The target was the surface antigen BspA like protein of Brachyspira pilosicoli.

Target sequence: MPKNLKTIESAAFDKLKMEKLIFPDGLETIEGFAFSVCNMKTVVIPDSVTSIGEQAFESCKNLIELKLPNNIKTLETRVFSSCYALKSITIPASVIEIKEFAFYYSTGLESIIFLSTTPPTIGQSDFSGTVLKTIYVPKGSKEQYEKLKSQAGIPDSIEIIEQQQN

Starting nanobody, numbered sequentially along the chain rather than by an antibody scheme: EVQLQESGGGLVQAGGSLRLSCAASGSISSKMNFGWYRQAPGKQREVVAVINDKDYPAYVDSVKGRFTISRDNAKNTVYLQMNSLKPEDTAVYYCNVYNVDGGKHYEWGKGTLVTVSS

Computed backbone of the complex, before any changes:
């Protein structure tokens, strides 16, 4: 990728057959659909990114390692829908909203790690079609996330575990 | 090039039913991810229902039990059956589709207007 690229436009790399993508350090925006249906196994999004568009990584069915930037506020609609191989995801503390269907039918997703002591809003059907069992939250925040569980329609069977963060 | 055509909207009394269609033209696989969205006057477009390439549907709470998404792979068409319509369902309805085999994102069409009168 060009070193000075600040925006990856909509659909720029959809259906590309690449296993690993290295982003330029100055990247600020990944537009919607930019990497849909890509075969990447590893995606490490630089912390300079503040916006990731809807469906940007939809159907990245081989994605196993994902690092989100620590400055985004929103996980957009269907952004990681149908990411079949993704087993776990860490949600940066900056995220205040996860929009509808964000992880829809990510059939391997077993756990989510929240880094914020303040729960984000959770969209409808965000975890429909997943195998989610466990939600990890920062030490001292379990009660707030239990209230979110009830409000967001998250099944009571899903266990919330406080995780020590360093 | 694939084109999307929404149809089936109209004026209906509260409690009535409509079936919306979204036809994808061109030579494409029946393996497509679909979404139905709606935009009420003065509001942002919002997702209503989705169906993936393995036929698993999901719905937002406001339409669960009333709306059903389905598809006919032979016709490359997805449907939204809307029952027990309420005035709050008044909106322009849009579909969004990906061809999973080709990876194409298709731009929003013109939509189809649904008006639910009291």
């Amino acid at each position: 990728m060009p070193k000075n690229l600040k925006t990856i436009e909509s659909a720029a790399f959809d259906k590309l057959k690449m296993e690993k993508l290295i982003f330029p350090d100055g990247l600020e925006t990944i537009e919607g659909f930019a990497f849909s249906v890509c075969n990447m196994k590893t995606v490490v999004i630089p912390d300079s990114v503040t916006s990731i568009g809807e469906q940007a990584f939809e159907s990245c069915k081989n994605l196993i390692e994902l690092k989100l930037p620590n400055n985004i506020k929103t996980l957009e609609t269907r952004v990681f829908s149908s990411c079949y191989a993704l087993k776990s995801i860490t949600i940066p503390a900056s995220v205040i909203e996860i929009k509808e269907f964000a992880f829809y039918y990510s059939t391997g997703l077993e756990s989510i790690i929240f880094l914020s002591t303040t729960p984000p809003t959770i969209g409808q059907s965000d975890f429909s079609g997943t195998v989610l069992k466990t939600i990890y939250v920062p030490k001292g925040s379990k009660e707030q996330y239990e209230k979110l569980k009830s409000q967001a329609g998250i099944p009571d069977s899903i266990e919330i575990i406080e995780q020590q963060q360093n | 090039e694939v084109q999307l055509q929404e149809s089936g909207g109209g004026l209906v009394q509260a409690g009535g039913s409509l079936r919306l269609s979204c036809a994808a033209s061109g030579s494409i696989s029946s393996k497509m991810n679909f979404g139905w969205y709606r935009q009420a006057p003065g509001k942002q477009r919002e997702v209503v229902a989705v169906i993936n390439d393995k036929d698993y549907p999901a719905y937002v709470d406001s339409v669960k039990g009333r709306f059903t998404i389905s598809r006919d792979n032979a016709k490359n068409t997805v449907y939204l059956q809307m029952n027990s319509l309420k005035p709050e369902d008044t909106a322009v309805y849009y579909c969004n589709v990906y061809n999973v085999d080709g990876g194409k994102h298709y731009e929003w069409g013109k939509g189809t207007l649904v008006t639910v009168s009291s």

Every structure and every statement about binding here came from computation, not from measurement.

The first variant, Y56V, was predicted to bind worse than the starting design, which served as the reference. In the binder's CDR2, Y56 had rested against target Y105 while its backbone formed a hydrogen bond with target Y104. With valine, the complex could not be modelled reliably. A short, branched side chain probably could not replace the broad surface that one tyrosine ring offers another.

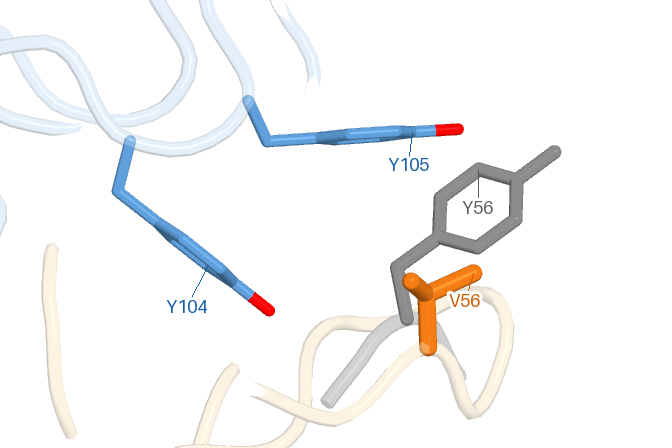
Y56V beside target Y104 and Y105, overlaid on the reference pose, with the old side chain gray, the new one orange and target residues blue. Each close-up shows one of several predicted models, with close polar atoms joined by dashes; some don't hold up in repeat predictions, and the text doesn't count them.

Y56I also gave weaker predicted binding. Isoleucine is larger than valine and strongly hydrophobic, yet no dependable pose emerged to preserve the contacts with target Y104 and Y105. Hydrophobicity alone did not seem to be enough here.

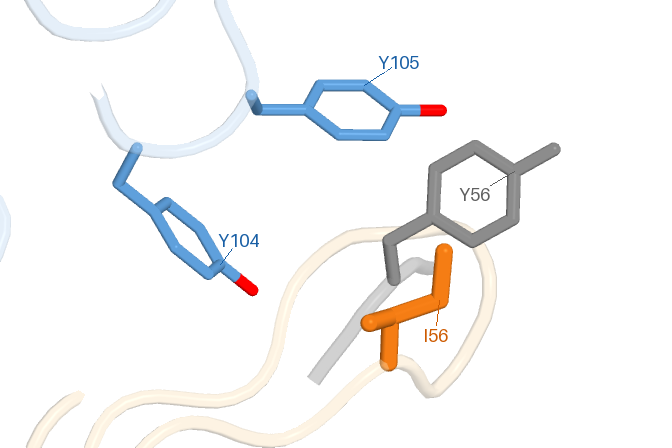
Y56I beside target Y104 and Y105.

The pair P57L/G102K was predicted to bind worse. Binder P57, in CDR2, had only grazed target Y104, and G102, in CDR3, had grazed target K15. The variant's placement was uncertain. Losing proline's rigidity or bringing a positive charge near the target lysine might have been responsible, but the two effects could not be separated.

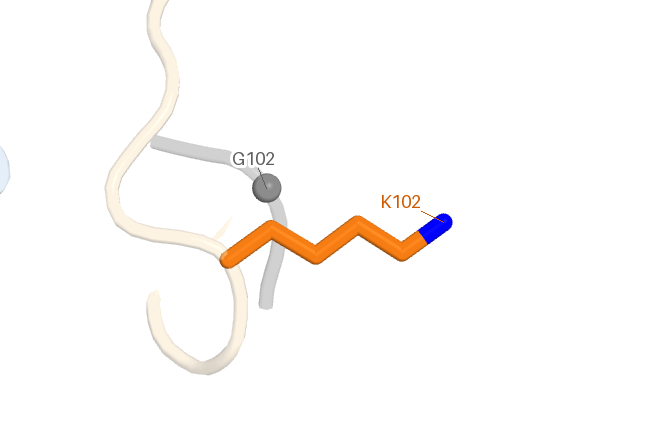
G102K, with no target residue near enough to be drawn.

With Y56T, predicted binding was weaker, and again no trustworthy arrangement replaced the contacts with target Y104 and Y105. Threonine kept a hydroxyl group but shared the branched shape of valine and isoleucine. Together, these results suggested that the ring was the valuable part of binder Y56.

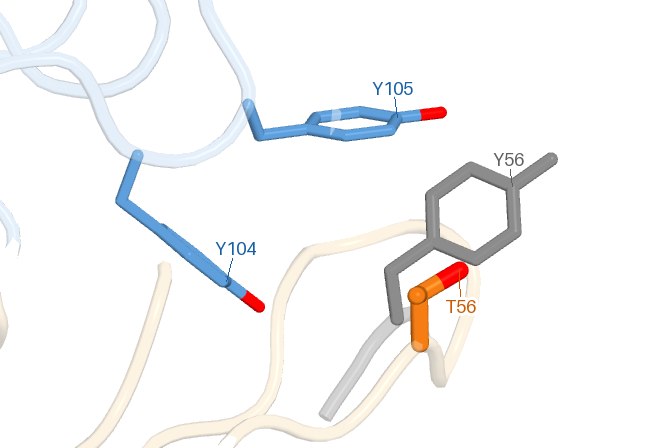
Y56T overlaid on the reference pose, with target Y104 and Y105.

K54R/H105S left predicted binding about the same, so it was not kept. In CDR2, the arginine retained the lysine's contact with target Y105 and also reached target Y84. In CDR3, the small serine gave up the histidine's contact with target F33. Elsewhere, binder D53 gained a salt bridge to target K61, and binder V100 met target V37. The gains and the loss may have cancelled.

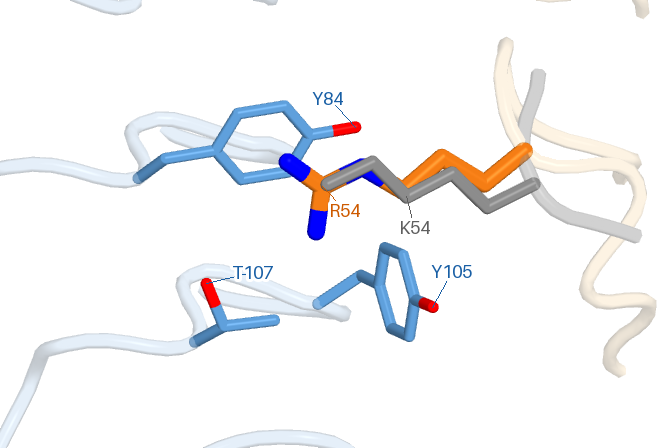
K54R with target Y84, Y105 and T107.

The variant N33R was predicted to bind worse. Binder N33, in CDR1, had lain at the edge of contact with target E58, S59, R78 and S82, and the arginine version had no reliable pose. Although a glutamate was nearby, the long, positive side chain may have been crowded or repelled by target R78.

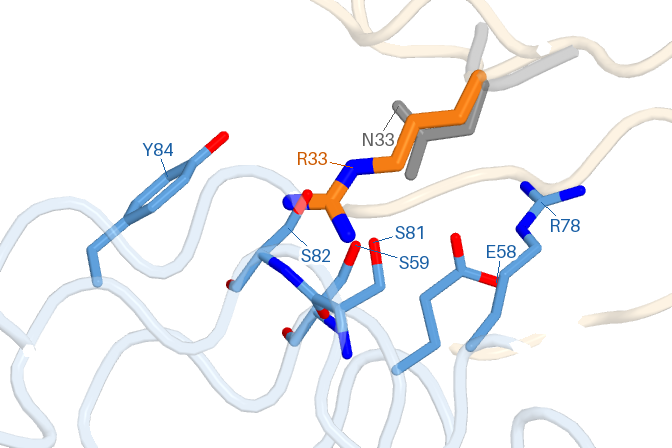
N33R overlaid on the reference pose, among target E58, S59, R78, S81, S82 and Y84.

For N33L/I51V, predicted binding was essentially unchanged, and the reference stayed. The leucine brushed target E58 and S59, while V51 in CDR2 touched target Y104 as lightly as isoleucine had. Binder Y98 lost its hydrogen bond to target S36. Leucine is uncharged and closer to asparagine in size, which might explain why it was tolerated where arginine was not.

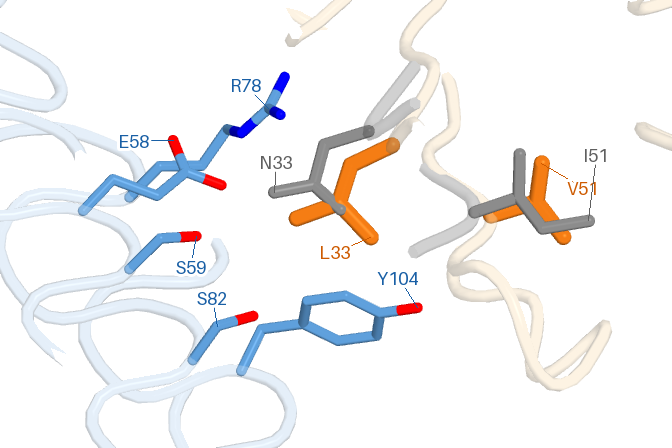
N33L/I51V with target E58, S59, R78, S82 and Y104.

Y98R/V100P, both in CDR3, was predicted to bind better and became the reference. Y98 had lain against target F33, S36 and E58, with a hydrogen bond to S36. Arginine kept all of this except the E58 contact. V100 had only skimmed target V37, whereas the proline's backbone accepted a hydrogen bond from target K15. Binder N33 also settled against target E58, binder Y37 formed a hydrogen bond with target E54, and binder D53 paired with target K61. Arginine plausibly suited a patch with both aromatic and polar groups, and proline may have stiffened the loop, but neither could be credited alone.

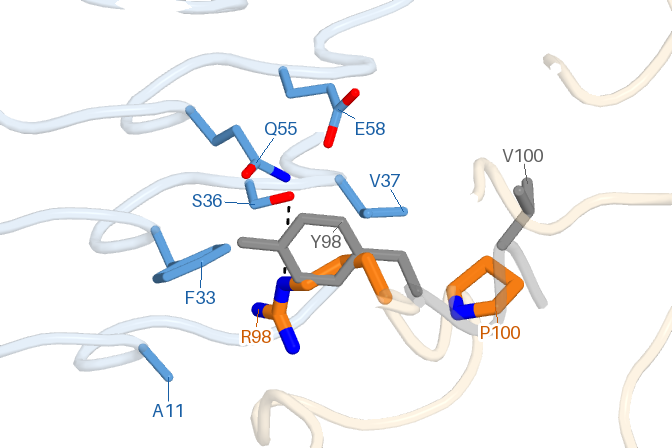
Y98R/V100P with target A11, F33, S36, V37, Q55 and E58.

Predicted binding was stronger with I51V/Y106R, and both replacements were carried forward. Valine lost the isoleucine's faint contact with target Y104, and position 106 in CDR3 had no lasting contact as either tyrosine or arginine. The new interaction was next door, a hydrogen bond from binder E107 to target S10. The benefit therefore seemed indirect, and the contacts did not reveal which replacement produced it.

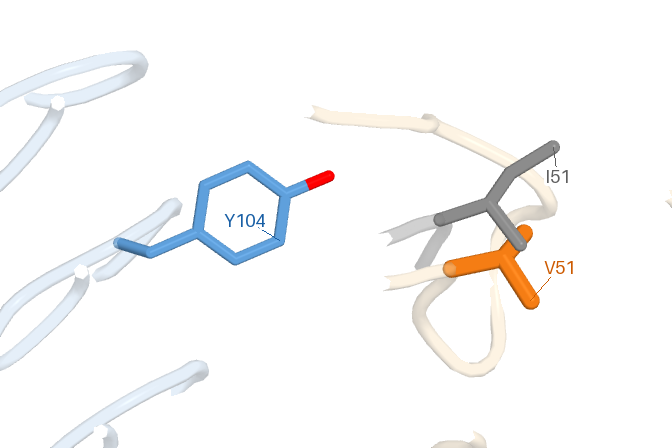
I51V beside target Y104.

N99Q/P100I was predicted to bind worse than this new reference. In CDR3, glutamine lost the asparagine's light touch on target D14, and the backbone hydrogen bond at position 100 switched from target K15 to target K61. CDR2 gained contacts with target Y104, Y105 and S128, but binder N33 lost its hold on target E58 and S59, and binder Y37 no longer lay against target E54. Such scattered changes suggested that an altered CDR3 had disturbed the wider fit.

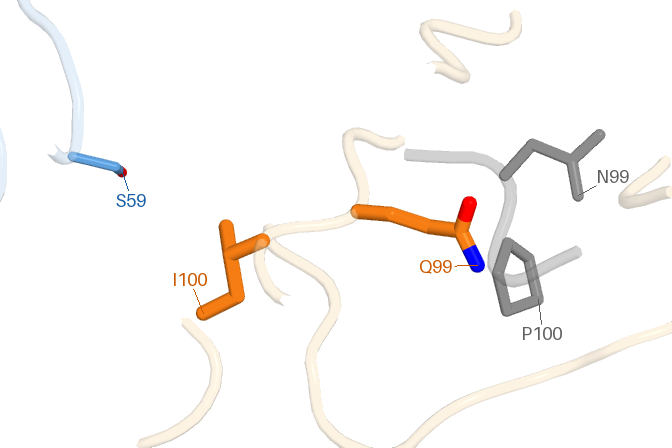
N99Q/P100I near target S59, with the earlier binder overlaid on the new pose.

The single replacement N99S weakened predicted binding. Like glutamine, serine lost the marginal contact with target D14. So small a loss explained little, and asparagine may instead have helped to shape the binder's loop in a way that neither replacement could.

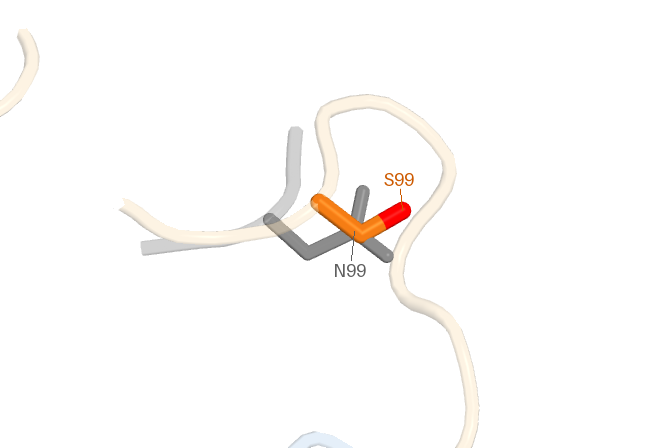
N99S, with no target residue near enough to be drawn.

Y56F made no appreciable difference to predicted binding, and tyrosine was retained. Phenylalanine preserved both the backbone hydrogen bond to target Y104 and the contact with target Y105. Set beside the valine, isoleucine and threonine variants, this supported the inference that the aromatic ring mattered and its hydroxyl was dispensable.

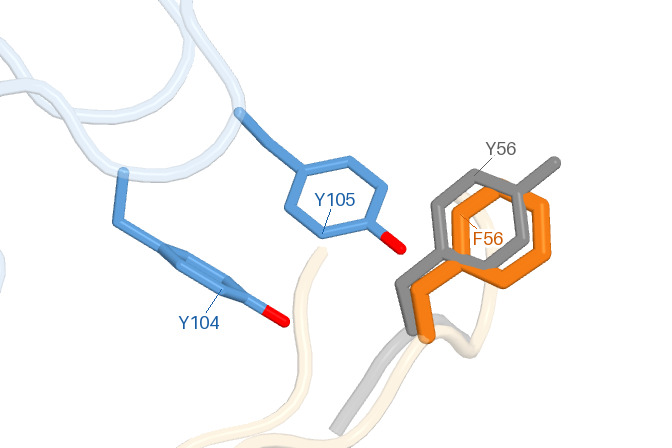
Y56F beside target Y104 and Y105.

N52L/G103L was predicted to bind far worse. Binder N52, in CDR2, had rested on target Y104, and G103, in CDR3, had just reached target A11. The variant could not be placed with confidence. One leucine removed a polar amide beside the target's tyrosines and the other added bulk at a flexible glycine, so either could have spoiled the fit.

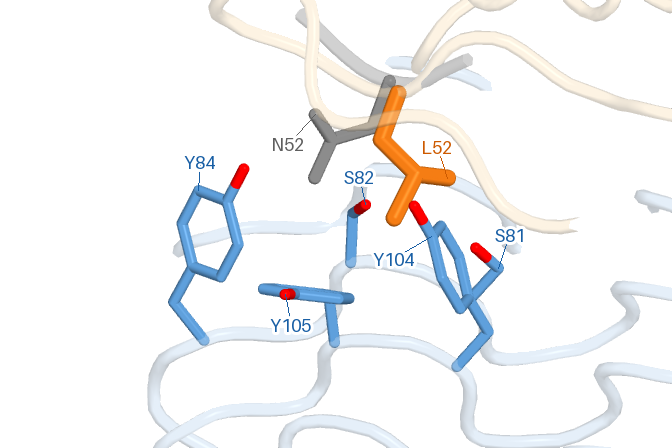
N52L overlaid on the reference pose, with target S81, S82, Y84, Y104 and Y105.

With G102W, predicted binding was far stronger, and this variant became the reference. The glycine had been in slight contact with target D14, yet the tryptophan made no persistent contact with the target at all. The gains came from its CDR3 neighbours: R98 lay against target A11, P100 lay against target K15, and D101 formed a salt bridge with that lysine. Tryptophan probably favored a loop shape that presented these residues well, an example of how a side chain can matter without touching the target.

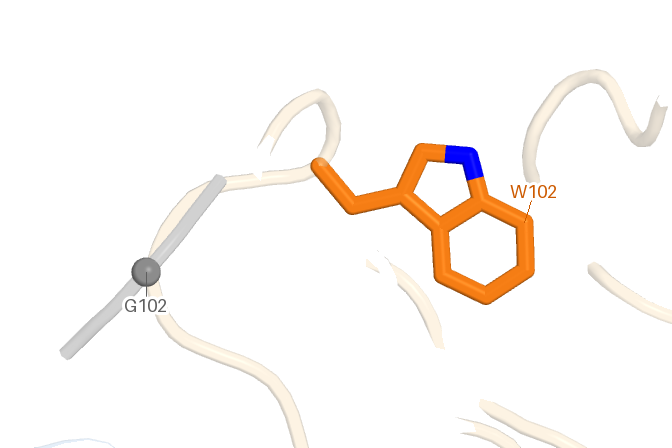
G102W, with the earlier binder overlaid on the new pose and no target residue near enough to be drawn.

N52R/W102S gave much weaker predicted binding. The binder adopted a different pose, in which R52 left the asparagine's partner, target Y104, to form a salt bridge with target D14 and lie against target F33. S102 grazed target E76, where tryptophan had made no steady contact. The new salt bridge evidently did not make up for losing the earlier arrangement, though either replacement could have driven the move.

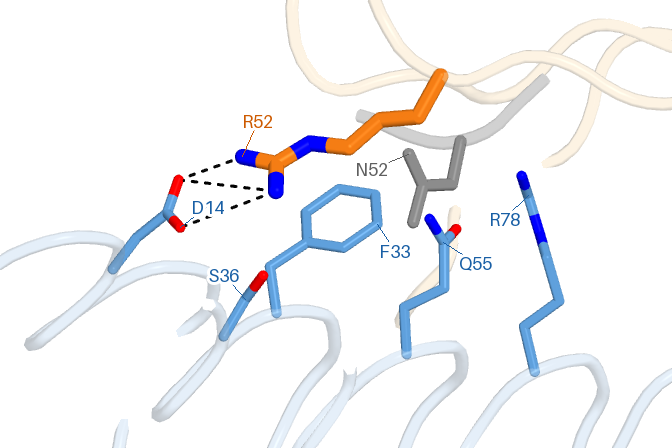
N52R with target D14, F33, S36, Q55 and R78, with the earlier binder overlaid on the new pose.

The variant D53G/R98Y was predicted to bind far worse. In CDR2, glycine removed the aspartate's salt bridge to target K61 and its hydrogen bond to target Y84. In the reference, R98 had by now formed a salt bridge with target D14 while lying against target A11, F33 and S36, whereas tyrosine contacted only S36 and V37. Binder K54 also lost target Y84, and binder W108 lost target F33. Binder N33 traded its hydrogen bond from target S59 to E58, and CDR2 gained hydrogen bonds to target Y104 and G129. Removing charge pairs from two loops at once was a likely cause of the decline.

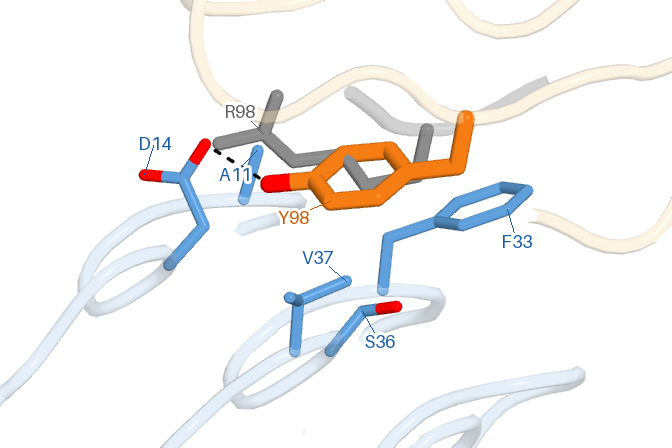
R98Y with target A11, D14, F33, S36 and V37.

For F34D/N96S, predicted binding was much weaker. F34 in CDR1 had scarcely reached target R78, while aspartate engaged it through close contact, a salt bridge and a backbone hydrogen bond. In CDR3, however, serine lost the hydrogen bonds from N96 to target Q55 and R78. The pose shifted, separating binder N33 from target E58 and S59 and breaking the bond from binder Y37 to target E54, while other hydrogen bonds formed to target S36, Y104 and S125. The polar network was probably worth more than the new charge pair. Position 34 also usually faces a nanobody's core, where aspartate would be unfavorable.

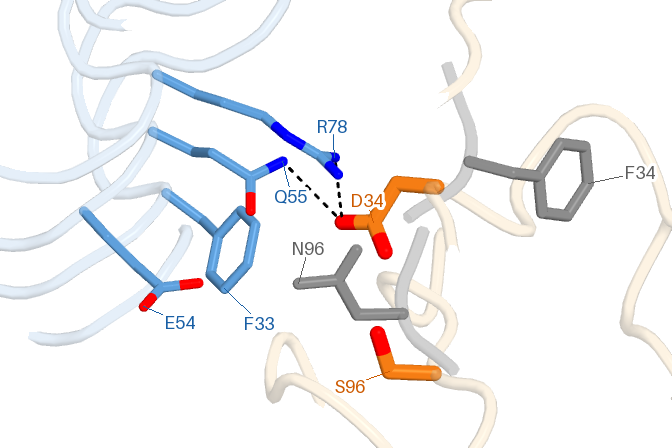
F34D/N96S with target F33, E54, Q55 and R78.

N52R/P57S was predicted to bind far worse. In CDR2, N52 had rested on target Y104 and P57 had brushed it, but the variant yielded no credible pose. Arginine may have been too large for this spot, or serine may have loosened the loop. Every variant that replaced N52 fared much worse in the predictions, although each also carried a second replacement.

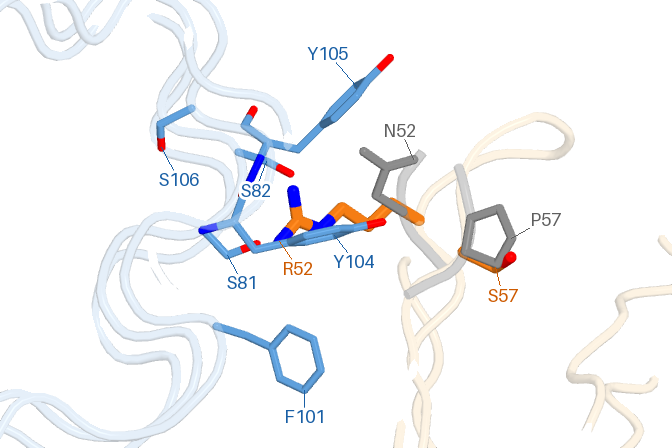
N52R/P57S overlaid on the reference pose, with target S81, S82, F101, Y104, Y105 and S106.

The best design overall carried I51V/Y98R/V100P/G102W/Y106R. It was predicted to bind far better than the starting nanobody, and its interface was modelled with confidence.

Final sequence: EVQLQESGGGLVQAGGSLRLSCAASGSISSKMNFGWYRQAPGKQREVVAVVNDKDYPAYVDSVKGRFTISRDNAKNTVYLQMNSLKPEDTAVYYCNVRNPDWGKHREWGKGTLVTVSS

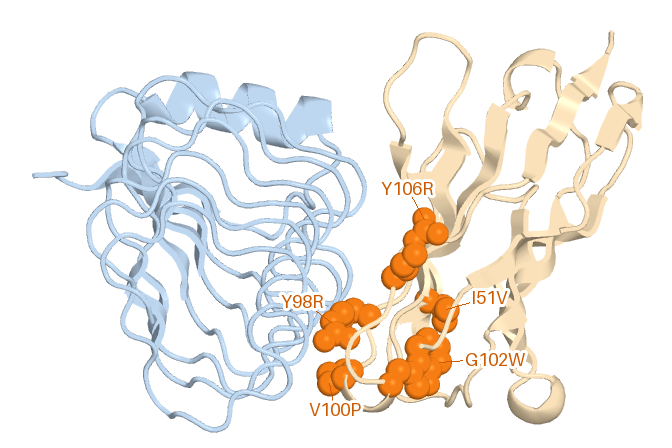
The whole final complex, with the target pale blue, the binder pale orange and the side chains that differ from the start as orange spheres.

The predictions favored a binder that covered the target's exposed aromatic residues with nonpolar surface. Binder V47, V50, A58 and V60 gathered around target F101, with V50 and A58 also meeting Y104, although these positions were never varied. An aromatic ring at binder position 56 suited target Y105, the compact N52 sat against target Y104, and binder R98, E107 and W108 covered target F33.

The target's polar residues were best served by matching partners. Binder Y37 and N96 formed hydrogen bonds with target Q55 and R78, Y37 also bonded to target E54, and the small, neutral binder N33 bonded to target S59. Acidic side chains at binder positions 53 and 101 met target K61 and K15, while binder R98 met target D14. Within CDR3, the predictions favored N99, P100 and W102, probably in part for the loop shape they supported.

The predictions argued against short, branched side chains at binder position 56, arginine at 33 and replacement of N99. Less certainly, because the replacements came in pairs, they disfavored bulkier residues at 52, loss of P57, aspartate at 34, and removal of the polar or charged groups at 53, 96 and 98. A new salt bridge brought no predicted advantage when it came at the cost of the established pose.